# Designing an antibody Fv against a glutaredoxin domain protein

The target is a glutaredoxin domain-containing protein from Fusobacteriales.

Target sequence: MPKVYGSMLCPDCIEAKEYFEKVNYKYEFVNITESMQNLKEFLALRDNRREFQEVKKFGYIGIPAILTDDNKIILGDEVLEVK

Starting heavy (HC) and light (LC) chains, each numbered sequentially: VH: QVQLTESGPGLVAPSQSLSITCTVSGFSLADYYMHWVRQPPGKGLEWLVVILSDGRTKYNSALKSRLSISKDNSKSQVFLKMNSLQTDDTAMYYCARGTTMDYWGQGTTLTVSS VL: DIELTQSPATLSVTPGDSVSLSCRASQSVGIRFHWYQQKSHESPRLLIKYIDTLLSGIPSRFSGSGSGTDFTLSINSVETEDFGMYFCQQTKGKPHTFGGGTKLEIK

In silico complex, binder last:
């Protein structure tokens, strides 16, 4: 099952969740502001995957982020292309 | 509480450049996409550009060579610049918030005329 | 570019009539399809997002339907405040194109 890293404090994440539910995209939500464990899981991903290089360079968090079952990272407005 | 206000020069001559500003309140530019859309008098809407929450930009390819968008999160301002203005760039220019453009400014009129 | 074709261009009705406005996309836009209202001398207002989700504060007489390339905005029992322009928009592709509009006017 794909993982979606995000926060309910993040309007882009709220919009992404609305979209995912509308298209019936099945996912596990990892709320990075709900626990230190979830935050550490996200940071391990963010610090080790090259897809986050621009995000880190400009000082952004990088959420919502999708980790797909085939180990791909989807970011930005491209999260609204899943089905 | 959410408010967007555009400001610009009003009247410019052909071949000059446009610089217009969208000033926002009630939300953070770090949290929302921001768009520019224009509407020629009596005509429909033309999407110009978006700046994503993370600062990445996507342009209408037909206008990309003449447009740039930027923002200053600390000043709550989004900027649109457009070069090589012609009379058919005469329009109302709007900024709009969010992936689905749920809030719009009231617009600023640009007239391009000699 | 994804083109959106709205029909009819003008729709003349009496308050109380029920109406449907059509928008057709040149290719599938999935659910990334939205409807706007623009009254004279006002900014556009988002009415419906993702085909059929009404925005907060929009009267329940408005509804959206359709899929893929064919979409409809319905107004059940038009009220006098509903007269104005209606635009469809897709956000599947860049540019995020709008339709040419349908003018809803009093007969």
């Amino acid at each position: 099952m794909p993982k979606v890293y995000g926060s309910m404090l993040c309007p882009d994440c709220i919009e992404a969740k609305e979209y995912f539910e509308k298209v019936n995209y099945k996912y596990e939500f990892v709320n990075i502001t709900e626990s230190m464990q979830n935050l550490k899981e996200f940071l391990a991903l963010r610090d080790n995957r090259r897809e986050f290089q621009e995000v880190k360079k400009f000082g952004y968090i990088g959420i919502p982020a999708i980790l797909t079952d085939d180990n791909k990272i989807i970011l930005g407005d491209e999260v609204l292309e899943v089905k | 509480q959410v408010q967007l206000t555009e400001s610009g020069p009003g009247l410019v001559a052909p071949s000059q450049s446009l610089s217009i500003t969208c000033t926002v309140s009630g939300f953070s530019l770090a949290d929302y996409y921001m768009h520019w859309v224009r509407q020629p008098p009596g005509k429909g809407l033309e999407w110009l550009v978006v700046i994503l929450s993370d600062g990445r930009t996507k342009y209408n390819s037909a206008l990309k060579s003449r447009l740039s968008i930027s923002k200053d999160n600390s000043k709550s301002q989004v900027f649109l610049k457009m070069n090589s203005l012609q009379t058919d760039d005469t329009a109302m220019y709007y900024c709009a918030r969010g992936t689905t453009m749920d809030y719009w400014g009231q617009g600023t009129t640009l007239t391009v005329s000699s | 570019d994804i083109e959106l074709t709205q029909s009819p261009a003008t729709l003349s009705v009496t308050p109380g009539d029920s109406v449907s406005l059509s928008c057709r996309a040149s290719q599938s836009v999935g659910i990334r399809f939205h409807w706007y209202q623009q009254k004279s001398h006002e900014s556009p207002r988002l009415l419906i997002k993702y085909i059929d989700t009404l925005l907060s504060g929009i009267p329940s007489r408005f509804s959206g339907s359709g899929s893929g390339t064919d979409f409809t905005l319905s107004i059940n029992s038009v009220e006098t405040e509903d007269f104005g322009m209606y635009f469809c928009q897709q956000t599947k592709g860049k540019p995020h194109t709008f339709g040419g509009g349908t003018k809803l006017e009093i007969k």

All structures and binding effects described here are computed predictions, not measurements.

## The light chain loops and CDR-H2

The first variant is HC D54V + LC R32Y. In CDR-H2, D54 rests against target Y60, while R32 in CDR-L1 lies against target Y19 and L80. The predicted effect on binding is strongly detrimental. V54 still meets Y60, and Y32 hydrogen bonds to Y19 and the L80 backbone. However, target E15 loses its bonds to LC K49 and Y50, which a new hydrogen bond from HC T99 may not offset.

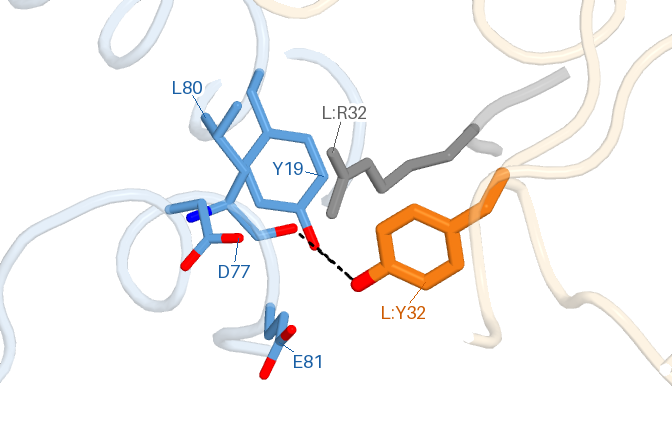
LC R32Y near target Y19, D77, L80 and E81, with the old side chain gray, the new one orange and target residues blue. Each close-up shows one of several predicted models, with close polar atoms joined by dashes; the text counts only contacts that most of the models share.

LC I31V + Y50R changes CDR-L1 and CDR-L2 residues that both touch target Y19 and K22. I31 also reaches V23, and Y50 hydrogen bonds to E15. Predicted affinity goes down sharply. The pose shifts, neither new residue holds a steady contact, and LC T53 releases K22. Arginine may be a poor replacement for an aromatic ring beside a target lysine.

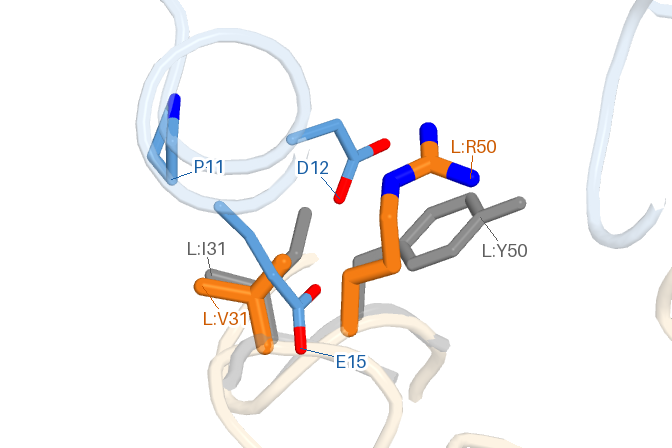
LC I31V + Y50R with target P11, D12 and E15, the old binder superimposed on the new pose.

In HC L52F + G55D, the original leucine leans on target D77 and the glycine grazes Y60. With these mutations, the complex is expected to be far less stable. No reliable pose emerges, so contacts cannot explain the result.

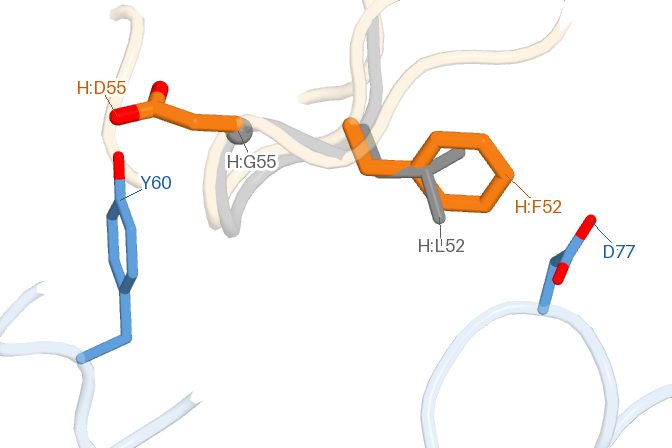
HC L52F + G55D overlaid on the earlier design's pose, near target Y60 and D77.

Next is HC Y33H + LC Y50W + LC T53H. Y33, in CDR-H1, touches target D12 and D77 and bonds to the D77 backbone, while Y50 and T53 hydrogen bond to target E15 and K22, respectively. The predicted outcome is a large loss of affinity. W50 preserves the packing against Y19 and K22, but both histidines make only glancing contact. Losing the original hydrogen bonds, along with the LC K49 salt bridge to E15, probably outweighs the bonds gained elsewhere.

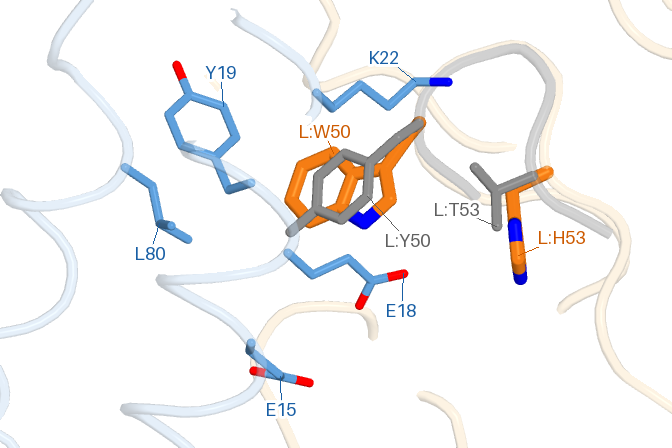
LC Y50W + T53H near target E15, E18, Y19 and K22.

HC K58H + LC R32F replaces a lysine paired with target D77 and the arginine against Y19 and L80. For modelled binding, the pair is very harmful. F32 keeps the packing, but H58 offers D77 a hydrogen bond in place of a salt bridge, and E15 again loses its bonds to LC K49 and Y50. Weaker charge pairing is a plausible cause.

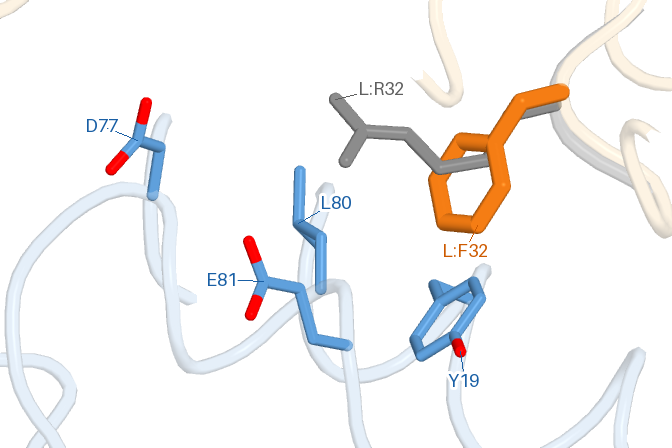
LC R32F beside target Y19, D77, L80 and E81.

HC L52Q + LC R32L, still built on the starting design, changes the leucine against target D77 and that same arginine. This combination boosts predicted binding and becomes the best design so far. Q52 adds a hydrogen bond to D77 while staying packed against it. L32 touches only Y19, LC Y50 gains contact with E18, and HC T99 eases off L80. An amide likely suits the D77 carboxylate better than a hydrocarbon does, though either mutation could supply the gain.

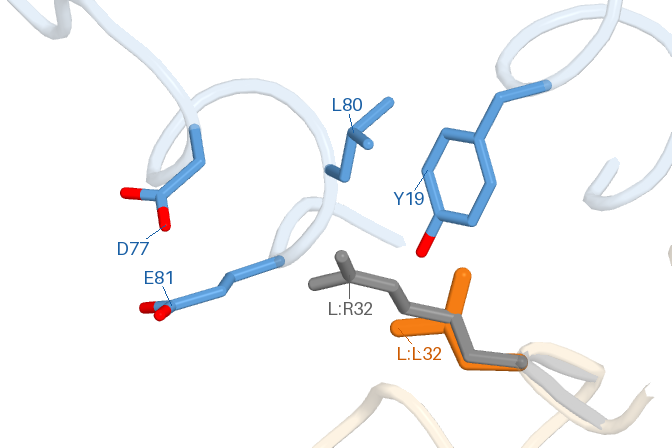
LC R32L beside target Y19, D77, L80 and E81.

On that new background, HC D54S + G55E alters the aspartate against target Y60 and the glycine that skims it. The predicted effect is about neutral, and the pair is not kept. E55 packs against and hydrogen bonds to Y60, and HC R56 pairs with target E78. Meanwhile, S54 makes little contact and HC Q52 loses its D77 packing, so gains and losses may cancel.

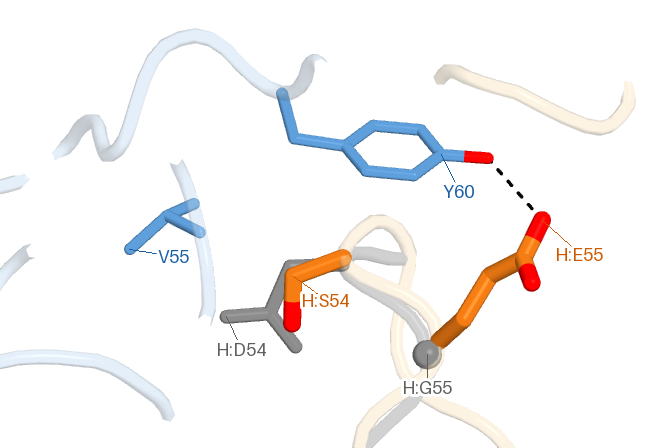
HC D54S + G55E near target V55 and Y60.

## CDR-H3 and the helix carrying target E15

HC S53A + T99P + T100S replaces a serine hydrogen bonded to target D12 and two CDR-H3 threonines that brush E15, with T99 also near L80. Computed affinity goes down steeply. P99 packs against E15 and S100 bonds to it, but A53 has no hydroxyl to offer D12. That missing bond, or proline's constraint on the loop, could be responsible.

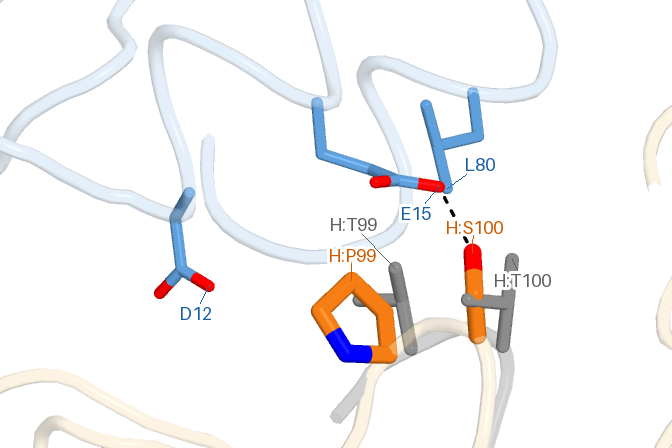
HC T99P + T100S near target D12, E15 and L80.

In HC T100N + LC K49S, the threonine scarcely reaches target E15, whereas the framework lysine forms salt bridges with E15 and E18. The complex is predicted to be less stable. N100 stays peripheral, S49 only grazes target K22, and LC Y50 comes away from Y19. Removing the positive charge beside the glutamates is the likeliest cost.

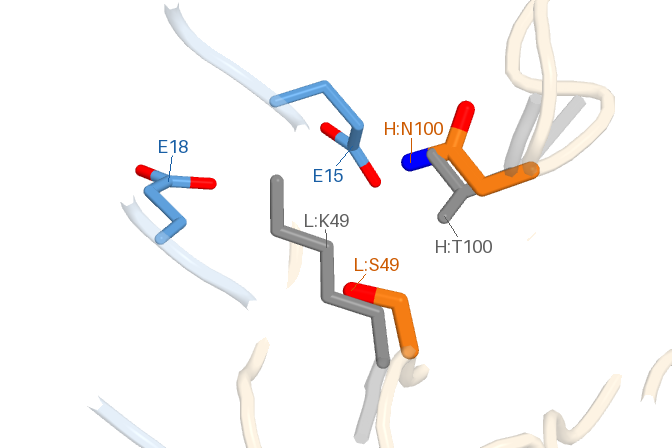
LC K49S + HC T100N near target E15 and E18.

## Around target P11 and Y60

HC D31L + HC D54V + LC L32R changes residues lying against target P11, Y60 and Y19, respectively. For predicted binding, the set is harmful. L31 keeps P11, but V54 hardly reaches Y60. The restored R32 regains L80 and pairs with D77, while HC Q52 and K58 lose their hold on that aspartate. The arginine may be displacing more useful partners.

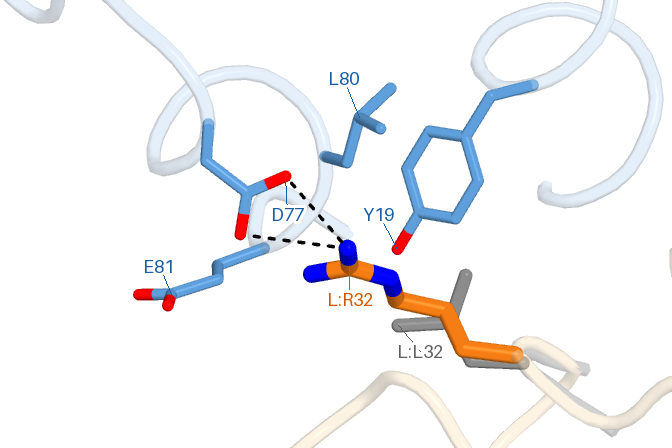
LC L32R beside target Y19, D77, L80 and E81.

HC D31R + HC D54F + LC T53Y revisits the aspartates against target P11 and Y60, together with the threonine bonded to K22. This reduces modelled binding. R31 keeps P11, F54 spreads across V55, Y60 and G76, and HC R56 pairs with target E54 and E78. These additions apparently cannot repay the lost K22 hydrogen bond and the packing surrendered by HC Q52 and LC Y50.

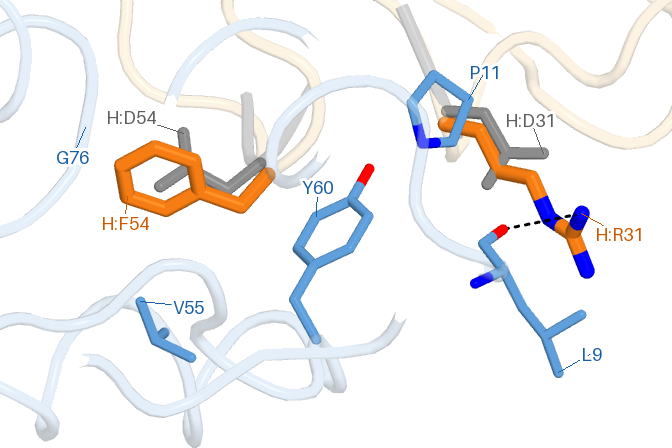
HC D31R + D54F near target P11, V55, Y60 and G76.

## The charged patches and their neighbors

HC T99K + HC T100Y + LC K49E replaces the threonines lightly touching target E15 and the lysine bridging E15 and E18. The computed effect on binding is severely detrimental. K99 lies against D12 and E15, and Y100 only skims L80. E49 puts a negative charge near E18, while LC Y50 loses E15 and HC Q52 loses its D77 hydrogen bond. Repulsion where there was attraction probably contributes.

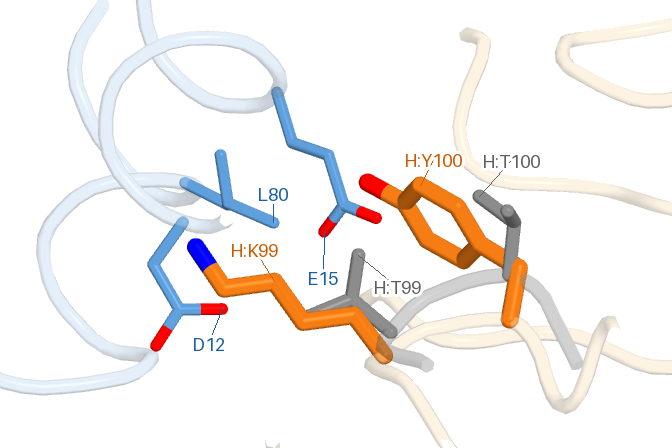
HC T99K + T100Y near target D12, E15 and L80.

Next comes HC K58R + LC G30E. In the best design so far, K58 pairs with target D77 and E78, and G30 has no lasting contact. The predicted outcome is a gain of affinity, and both mutations carry forward. R58 retains the D77 salt bridge but not the one to E78, and HC Q52 adds a bond to the D77 backbone. E30 packs against target K83 and forms a salt bridge with it. Reaching this lysine plausibly helps, although the two mutations are not tested separately.

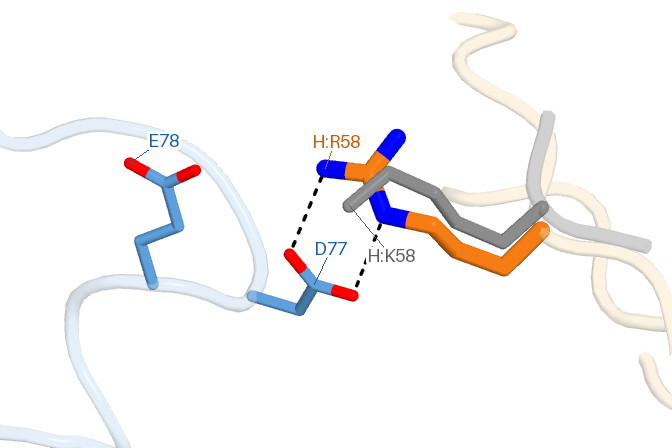
HC K58R beside target D77 and E78.

LC K49H + T53Y replaces the lysine paired with target E15 and E18 and the threonine bonded to K22. Expected affinity falls a long way. The pose is too uncertain to read contacts from, so blaming the loss of those polar interactions remains a guess.

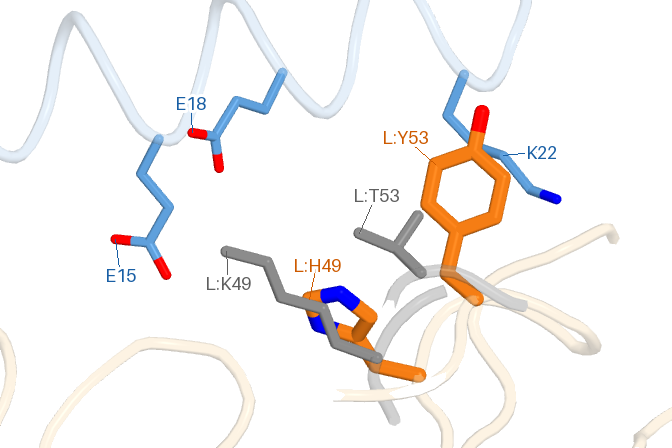
LC K49H + T53Y with target E15, E18 and K22.

In HC D54M + HC T99I + LC I31V, the aspartate contacts target Y60, the threonine now rests on L80, and the isoleucine meets Y19, K22 and V23. With these mutations, the complex is predicted to be more stable, and all are kept. M54 and V31 preserve their predecessors' contacts, I99 spans D12, E15 and L80, and HC T100 gains a hydrogen bond to E15. Fuller packing by CDR-H3 is a reasonable explanation, but no variant isolates it.

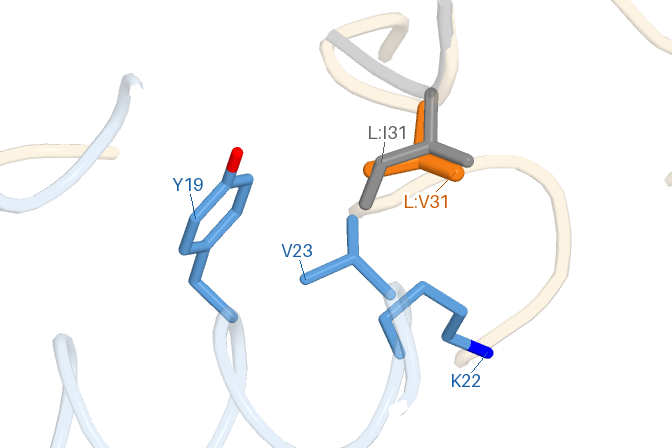
LC I31V beside target Y19, K22 and V23.

## The whole interface

The best design overall carries HC L52Q + D54M + K58R + T99I and LC G30E + I31V + R32L. It is predicted to bind far better than the start, and its interface is modelled with confidence.

Final sequences: VH: QVQLTESGPGLVAPSQSLSITCTVSGFSLADYYMHWVRQPPGKGLEWLVVIQSMGRTRYNSALKSRLSISKDNSKSQVFLKMNSLQTDDTAMYYCARGITMDYWGQGTTLTVSS VL: DIELTQSPATLSVTPGDSVSLSCRASQSVEVLFHWYQQKSHESPRLLIKYIDTLLSGIPSRFSGSGSGTDFTLSINSVETEDFGMYFCQQTKGKPHTFGGGTKLEIK

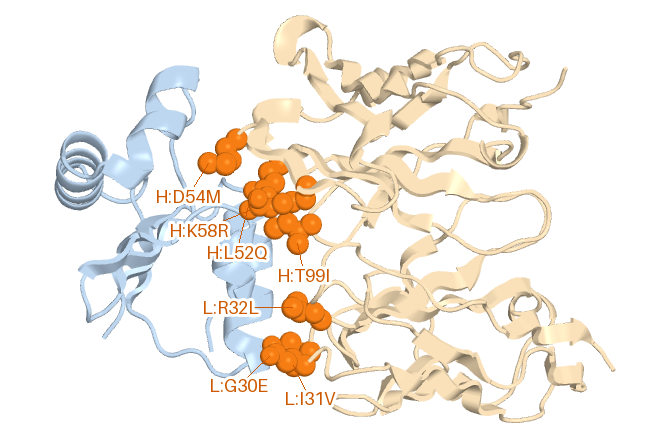
The final complex, with the target pale blue, the binder pale orange and side chains that differ from the start shown as orange spheres.

The predictions favor a binder that surrounds target D77 with hydrogen bond donors and positive charge, here HC Y33, Q52 and R58 and LC K94. Along the helix carrying E15, they favor small hydroxyl side chains at HC 53 for D12, HC 100 for E15 and LC 53 for K22. Complementary charges complete the polar network, with LC K49 facing target E18, LC D52 facing K22 and LC E30 facing K83.

For packing, the favored set is tyrosine at LC 50 and aliphatic residues at LC 31 and 32 around target Y19, isoleucine at HC 99 against L80, and methionine at HC 54 against Y60.

Because mutations always come in groups, the warnings are inferences too. The predictions argue against replacing LC K49, putting aromatic rings at LC 32 or 53, and giving up the hydrogen bonds of HC Y33, HC S53 or LC T53, even when new contacts appear elsewhere.